# Reading a nanobody interface, one mutation at a time

The starting design is a nanobody that rests its CDR2 and CDR3 loops against a largely loop-built surface of its target, an isochorismatase-like domain-containing protein from Actinomycetes.

Target sequence: MTKIDPATAALVLVDLQERIVTLPTTPHSGEAVLANSLRLRDAFRAAGAPVVVVKVSRPDNPPGSELSFDPQDDKVVTKYTIGGFAGTDLDEYLRGKGVRTVVFCGIATEFGVESTLRAAADHGYDTVAVSDAMTALSDISHENAITKIFPRLGTVVTTDEALAALT

Starting nanobody: QLQLVESGGGLVQAGGSMRLSCAASGTGIILGMGWHRQAPGKQRELVAKIIDDRTAYDDSVKGRFTISRDNTKNTVYLQMNSLKVEDTAVYYCAAGQTWDFEFDYWGQGTQVTVSS

A model of the two together, with the target as the first chain:
């Protein structure tokens, strides 16, 4: 039985921005991923666990770069690279909160999500991937990440399983 | 590192059809291609995007326009059917090679004029 201890777990939402949420993703729509990610965010906040919102910034600031939701007072990490750890204060922030387990959602499974999850594993965090709270631009890429990569690095759950495990 | 050359534009009567082509040359892997348009006095807007085999369309062109890609020639097409006067614009081909799914390379544009 998977358990997610809110005293040592954090949620990381990757790149849930308008231009990304509206991409032609698979197997889930960006809207479905956004909805599930916000269910996770609300539950983590209610449990007193940290929530980190990762967004990507481009120098040309294309239309739709805004987040698809109001981050409120959640920590916002802006990245300029594929993953959320490189060149950011993400690791410092998580360590300062006593985090040992990181729960991942967002877009895209095979890019920002996978890169951030792999870096978290390299930094010594336990990782939890929420398979129906992430989506990709290729069925093969999503399936490979969810069934081959992420299970070797940590745990893979659905949104409902993550919510039930948050105790 | 990519050069994009559009072709196929011109004058067409309302209700007609037109096919735009865009050939990409250069180095590197092309992750996505698309078409944007800019009507006089308006901002450039996305028309259609293709990433691998998946497509997205602006609502104003859904059901009328089809984007497709020939990977053997690094060419993207825009089939425009049931054309309307409001489709009159300069159409730009775009391509991206970056992991963040945005366009870094643009063609010079081709004029499409739809007459009533």
């Amino acid at each position: 039985m998977t358990k997610i201890d809110p005293a040592t777990a954090a949620l990381v939402l990757v790149d849930l921005q308008e231009r990304i949420v509206t991409l032609p993703t698979t197997p889930h729509s960006g809207e479905a991923v956004l909805a599930n990610s916000l269910r996770l965010r609300d539950a983590f906040r209610a449990a007193g666990a940290p929530v980190v919102v990762v967004k990507v910034s481009r120098p040309d600031n294309p239309p739709g770069s805004e987040l698809s939701f109001d981050p409120q007072d959640d920590k916002v990490v802006t990245k300029y690279t594929i993953g959320g750890f490189a060149g950011t204060d993400l690791d410092e922030y998580l360590r300062g909160k006593g985090v040992r387990t990181v729960v991942f959602c967002g877009i895209a499974t095979e890019f920002g999500v996978e890169s951030t999850l792999r870096a978290a594993a390299d930094h010594g965090y336990d990782t939890v991937a929420v398979s129906d709270a992430m989506t990709a631009l290729s069925d093969i890429s999503h399936e490979n990440a969810i069934t081959k990569i992420f299970p070797r690095l940590g745990t893979v759950v659905t949104t409902d399983e993550a919510l039930a495990a948050l105790t | 590192q990519l050069q994009l050359v559009e072709s196929g534009g011109g004058l067409v009567q309302a209700g007609g059809s037109m096919r735009l082509s865009c050939a990409a040359s250069g180095t590197g892997i092309i992750l996505g291609m698309g078409w944007h348009r800019q009507a006089p006095g308006k901002q450039r807007e996305l028309v259609a995007k293709i990433i691998d085999d998946r497509t997205a369309y602006d609502d104003s062109v859904k059901g009328r326009f089809t984007i497709s890609r020939d990977n053997t020639k690094n060419t993207v097409y825009l089939q425009m059917n049931s054309l309307k006067v409001e489709d009159t614009a300069v159409y730009y081909c775009a391509a991206g090679q970056t992991w963040d799914f945005e366009f870094d390379y643009w063609g010079q544009g081709t004029q499409v004029t739809v007459s009533s």

All structures and binding outcomes here come from computational prediction, not measurement. Residues are numbered sequentially along each chain, not by an antibody scheme.

On the binder's CDR2 side, Lys49, Ile51, Arg54 and Ala56 meet a patch formed by the target's Leu23, Pro24, Thr26 and Leu137. In CDR3, Trp99 and Phe101 supply aromatic contacts, while Asp100, Glu102 and Asp104 form salt bridges at a positive patch made of target Arg19 and Arg58. Each variant is built from, and compared with, the best design so far, called the template.

## 1. F103R

What happens when Phe103 in the binder's CDR3 becomes arginine?

Prediction: F103R scores below the template and is dropped. The phenylalanine only grazes target Arg58, yet the variant cannot be placed on the target with confidence. A new positive charge near that arginine may be unwelcome, or the ring may help shape CDR3.

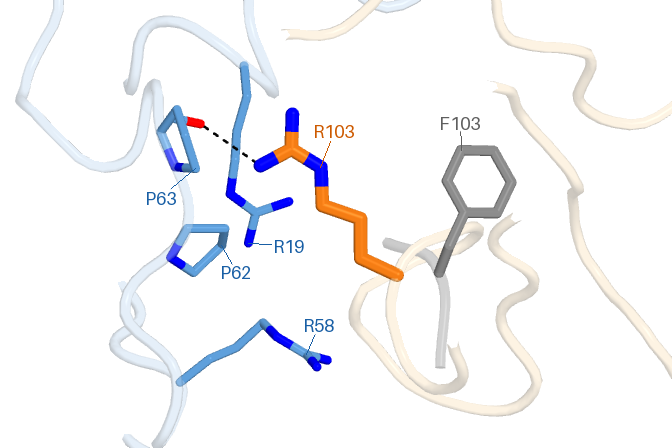
F103R, with the old side chain in gray, the new one in orange, and target Arg19, Arg58, Pro62 and Pro63 in blue. Dashes in these pictures mark polar contacts in a single prediction; the discussion ignores those that don't recur across predictions.

## 2. D100G

What if the binder's Asp100, also in CDR3, is cut back to glycine?

Prediction: D100G is expected to reduce affinity. Asp100 forms salt bridges with target Arg19 and Arg58, and its backbone hydrogen-bonds to Arg19. The variant has no reliable binding pose, plausibly because glycine removes the charge and loosens the loop.

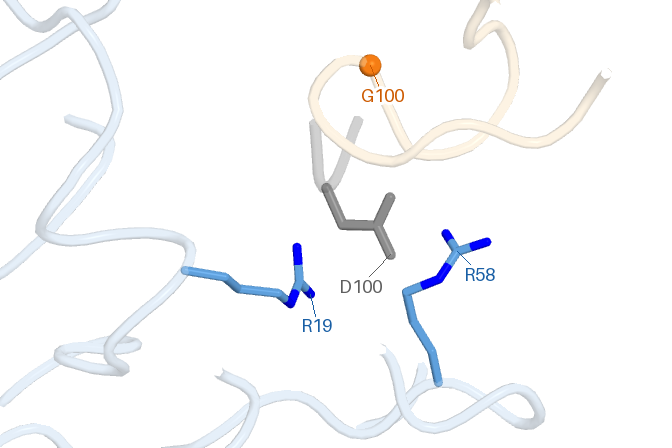
D100G, laid onto the template's pose beside target Arg19 and Arg58.

## 3. W99I

How does isoleucine compare with tryptophan at binder position 99?

Prediction: W99I underperforms in silico. The tryptophan lies against target Val56, Thr81, Ile82 and Phe111, and without it the nanobody's placement becomes uncertain. Isoleucine is also hydrophobic, but probably too small to span this surface.

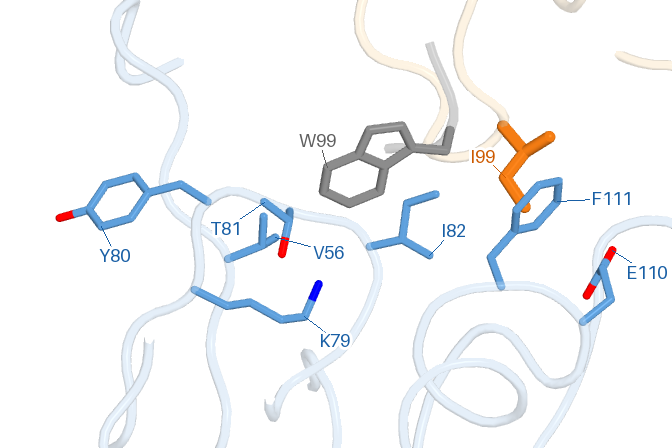
W99I, superimposed on the template's pose near target Val56, Tyr80, Thr81, Ile82 and Phe111.

## 4. D100R

What follows from reversing the charge of the binder's Asp100?

Prediction: D100R scores far below the template. A residue that paired with target Arg19 and Arg58 now shares their charge, and no dependable pose emerges. Repulsion would explain why this costs more than simply removing the side chain.

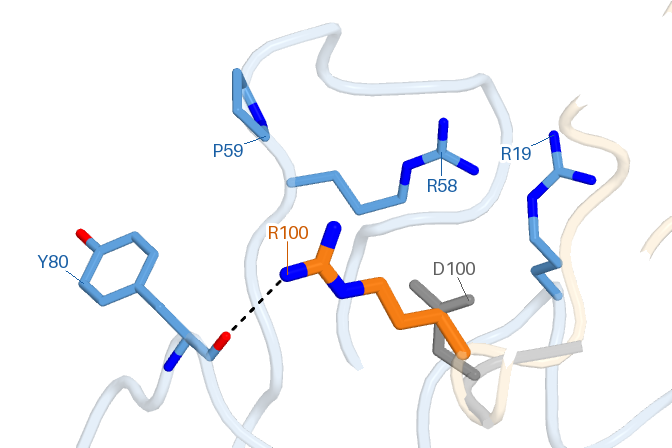
D100R with target Arg19, Arg58, Pro59 and Tyr80.

## 5. R54H

Turning to the binder's CDR2, what does histidine do in place of Arg54?

Prediction: R54H is predicted to be deleterious. Arginine lies along target Pro24 and Thr26. The shorter, mostly uncharged histidine may lack the reach, although the variant's pose is too uncertain to show which contacts change.

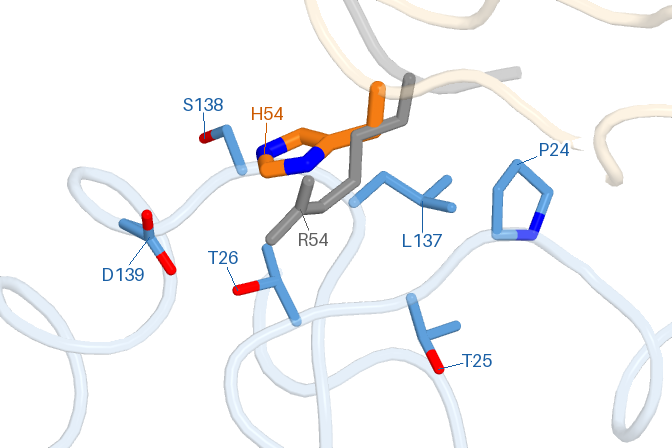
R54H near target Pro24, Thr26 and Leu137.

## 6. A56T

Suppose the nearby binder residue Ala56 grows into threonine: what changes?

Prediction: A56T scores about level with the template, so alanine stays. Its snug contact with target Pro24 gives way to a glancing one. The larger, more polar side chain seems tolerated but finds no new partner.

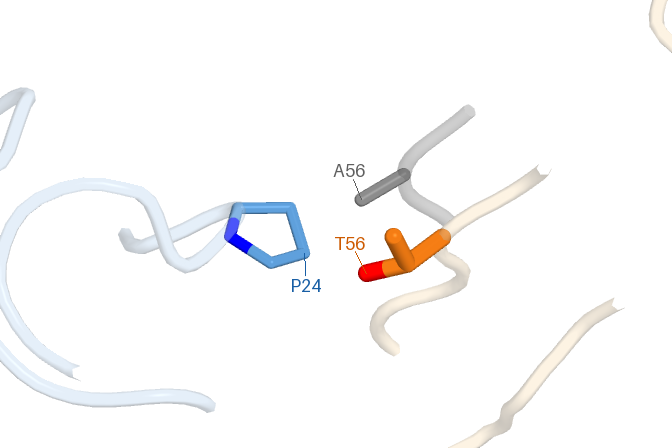
A56T beside target Pro24.

## 7. T55G

What about glycine in place of Thr55, in the same binder loop?

Prediction: T55G outperforms the template in silico and takes its place. Both residues merely brush target Pro24, so the contacts do not explain the gain. Glycine allows backbone angles that are difficult for threonine, which may ease the CDR2 turn.

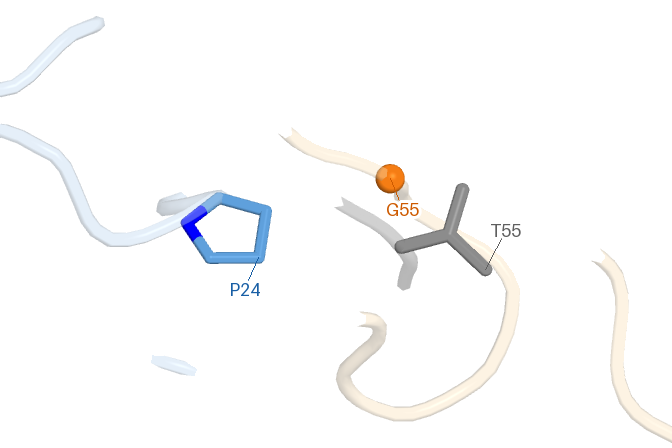
T55G next to target Pro24.

## 8. E102A

With Gly55 in place, how does changing the binder's Glu102 to alanine play out?

Prediction: E102A is expected to enhance affinity and is carried forward. Glutamate touches target Arg19, Arg58 and Pro62 and forms a salt bridge with Arg19, whereas alanine keeps only the Arg58 contact.

Elsewhere, binder Lys49 gains a hydrogen bond to target Thr22 and binder Ile51 reaches target Leu23, though binder Asp104 comes near the like-charged target Asp60. The smaller side chain may let the whole interface settle, more than repaying the lost salt bridge.

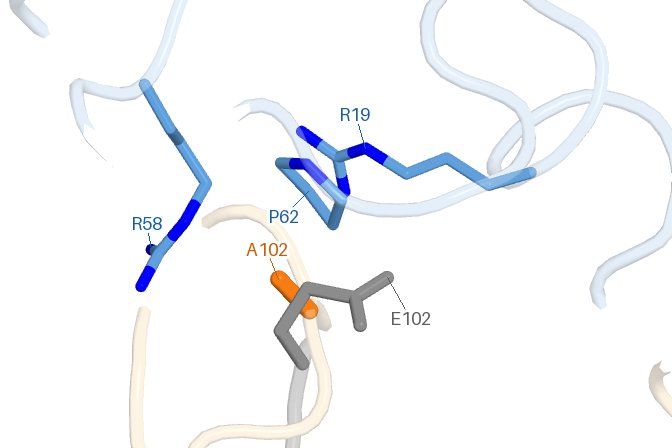
E102A with target Arg19, Arg58 and Pro62.

## 9. D100Q

How does glutamine, polar but neutral, fare at binder position 100?

Prediction: D100Q scores below the template. The backbone hydrogen bond to target Arg19 survives and glutamine leans on Arg58, but both salt bridges disappear. Binder Phe101 adds a backbone hydrogen bond to Arg19, while binder Ile51 loses target Leu23. Taken with the glycine and arginine variants, this suggests that the negative charge itself matters.

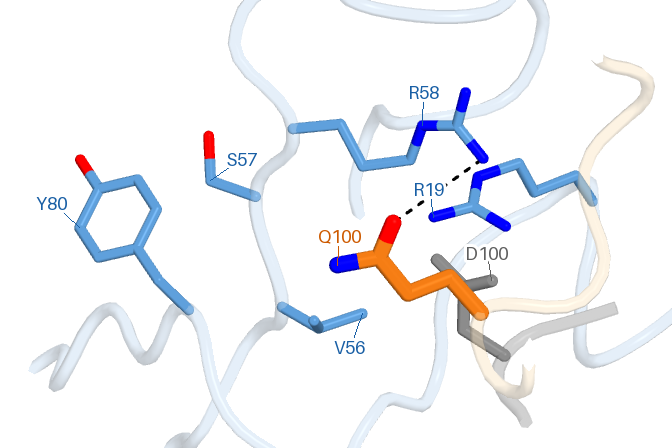
D100Q among target Arg19, Val56, Ser57, Arg58 and Tyr80.

## 10. G55A

What does adding one methyl group to the binder's Gly55 do?

Prediction: G55A is predicted to be deleterious, and glycine remains. Contact with target Pro24 is marginal either way and offers no explanation. Since glycine outscores both alanine and threonine, backbone freedom is the likelier cause.

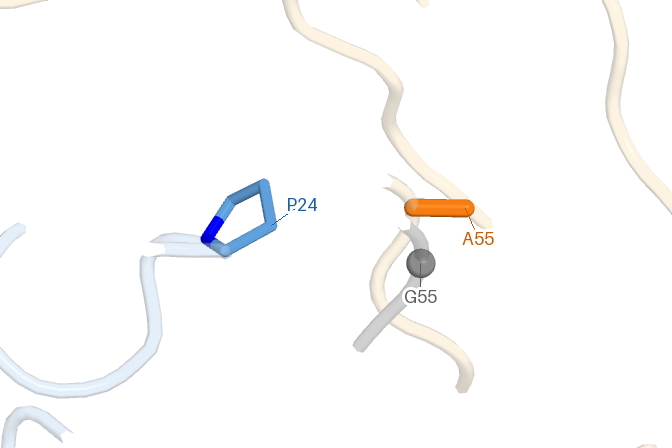
G55A alongside target Pro24.

## 11. R54S

What if the binder's Arg54 becomes a small, polar serine?

Prediction: R54S is expected to reduce affinity sharply. In the current template, arginine hydrogen-bonds to the backbone of target Pro24 and Leu137 and rests against Pro24 and Thr26. Serine still touches Pro24 but makes neither bond, and binder Trp99 loses target Phe111. Arginine appears to tie two target loops together across a gap that serine cannot span.

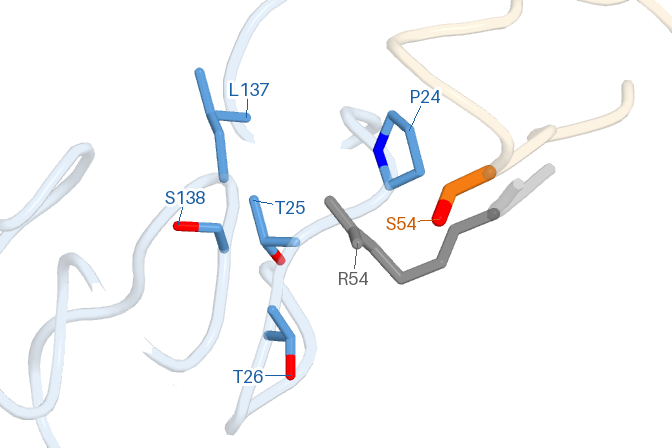
R54S with target Pro24, Thr25, Thr26, Leu137 and Ser138.

## 12. G32L

Over in the binder's CDR1, what comes of replacing Gly32 with leucine?

Prediction: G32L scores far above the template and becomes the new one. Glycine has no stable contact with the target, but leucine meets target Leu23. Other contacts appear too: binder Lys49, Trp99 and Phe101 now press against target Thr22, Tyr80 and Ile20, respectively.

Binder Asp104 is no longer close to target Asp60, while binder Asp100 gives up its salt bridge to Arg19. Covering more of a hydrophobic patch probably outweighs that loss.

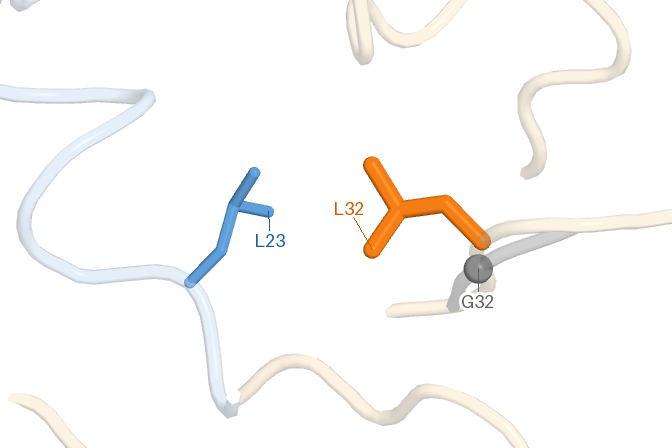
G32L beside target Leu23.

## 13. R54E

On the template carrying Leu32, what is the effect of glutamate at binder position 54?

Prediction: R54E underperforms by a wide margin in silico. Glutamate keeps contact with target Pro24 but loses Thr26 and both hydrogen bonds, probably because backbone carbonyls need a donor and a carboxylate offers none. Binder Ile51 also loses target Leu23. In CDR3, Asp100 regains its salt bridge to target Arg19 and touches Val56, and Ala102 meets Arg19, but these gains do not compensate.

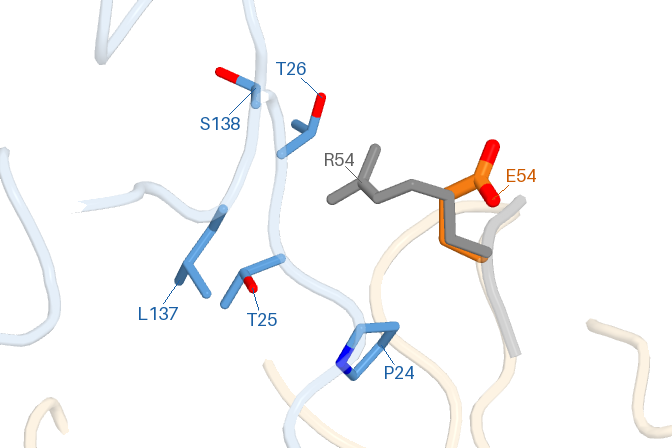
R54E near target Pro24, Thr26, Leu137 and Ser138.

## 14. R54F

And if the binder's Arg54 is exchanged for a large aromatic ring?

Prediction: R54F is predicted to be strongly deleterious. Phenylalanine makes neither hydrogen bond and only skims target Pro24. Binder Leu32 and Ile51 lose target Leu23, and binder Trp99 loses target Phe111, although CDR3 recovers the Asp100 salt bridge to target Arg19 and brings Ala102 against target Pro62. Bulk alone seems no substitute for a long hydrogen-bond donor.

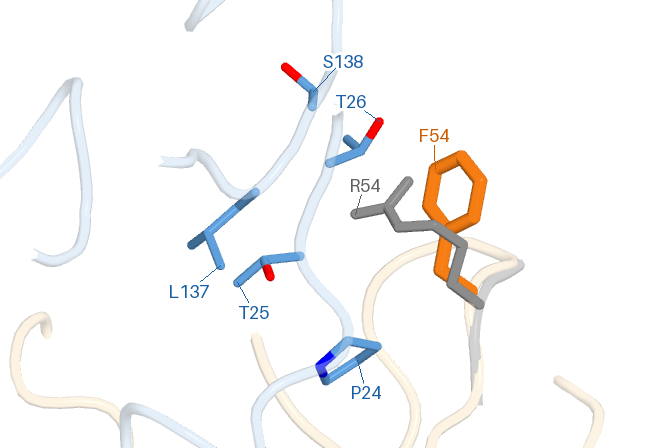
R54F with target Pro24, Thr26, Leu137 and Ser138.

## 15. G28A

What happens when Gly28 in the binder's CDR1 becomes alanine?

Prediction: G28A is predicted to be neutral and is not kept. Neither residue holds a steady contact with the target. Binder Leu31 picks up target Leu137, with no evident benefit.

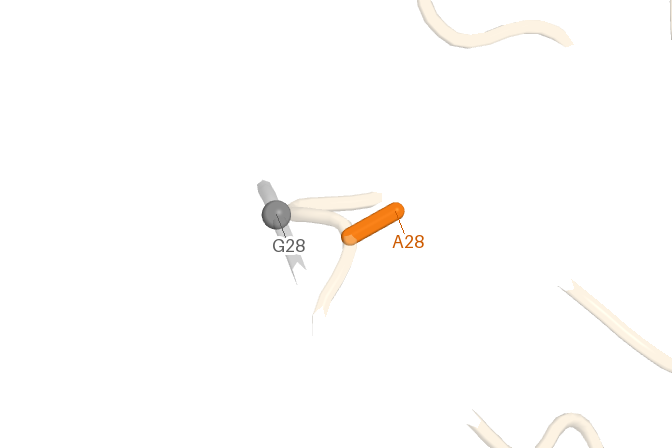
G28A, with no target residue close enough to be drawn.

## The final design

The best design overall carries G32L, T55G and E102A. It scores far above the start, and its interface is predicted with confidence.

Final nanobody: QLQLVESGGGLVQAGGSMRLSCAASGTGIILLMGWHRQAPGKQRELVAKIIDDRGAYDDSVKGRFTISRDNTKNTVYLQMNSLKVEDTAVYYCAAGQTWDFAFDYWGQGTQVTVSS

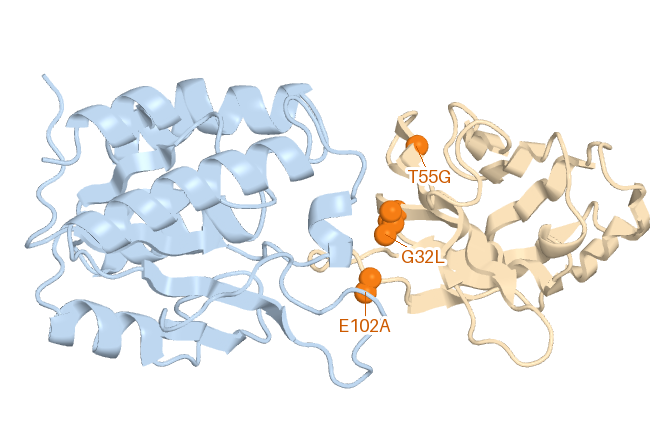
The final complex, with the target in pale blue, the binder in pale orange and the G32L, T55G and E102A sites as orange spheres.

## What does this target want from a binder?

The predictions favor hydrophobic cover around target Leu23, supplied by binder Leu32, Ile51 and Phe101, with Lys49 alongside hydrogen-bonding to target Thr22 and the Arg19 backbone. Of these four positions, only 32 is tested by mutation. A broad aromatic side chain is preferred at binder position 99, where tryptophan spans target Val56, Tyr80, Thr81, Ile82 and Phe111.

Among the binder's charged residues, the predictions favor arginine at 54, donating hydrogen bonds to two target loops, and aspartate at 100, which joins Asp104 in pairing with target Arg58. More acid is not automatically better, since alanine outscores glutamate at 102. Glycine suits position 55, probably for the shape of the loop.

The binder changes to avoid, by these predictions, are replacing Arg54, shrinking Trp99, removing or reversing the charge at 100, putting arginine at 103 and adding a side chain at 55.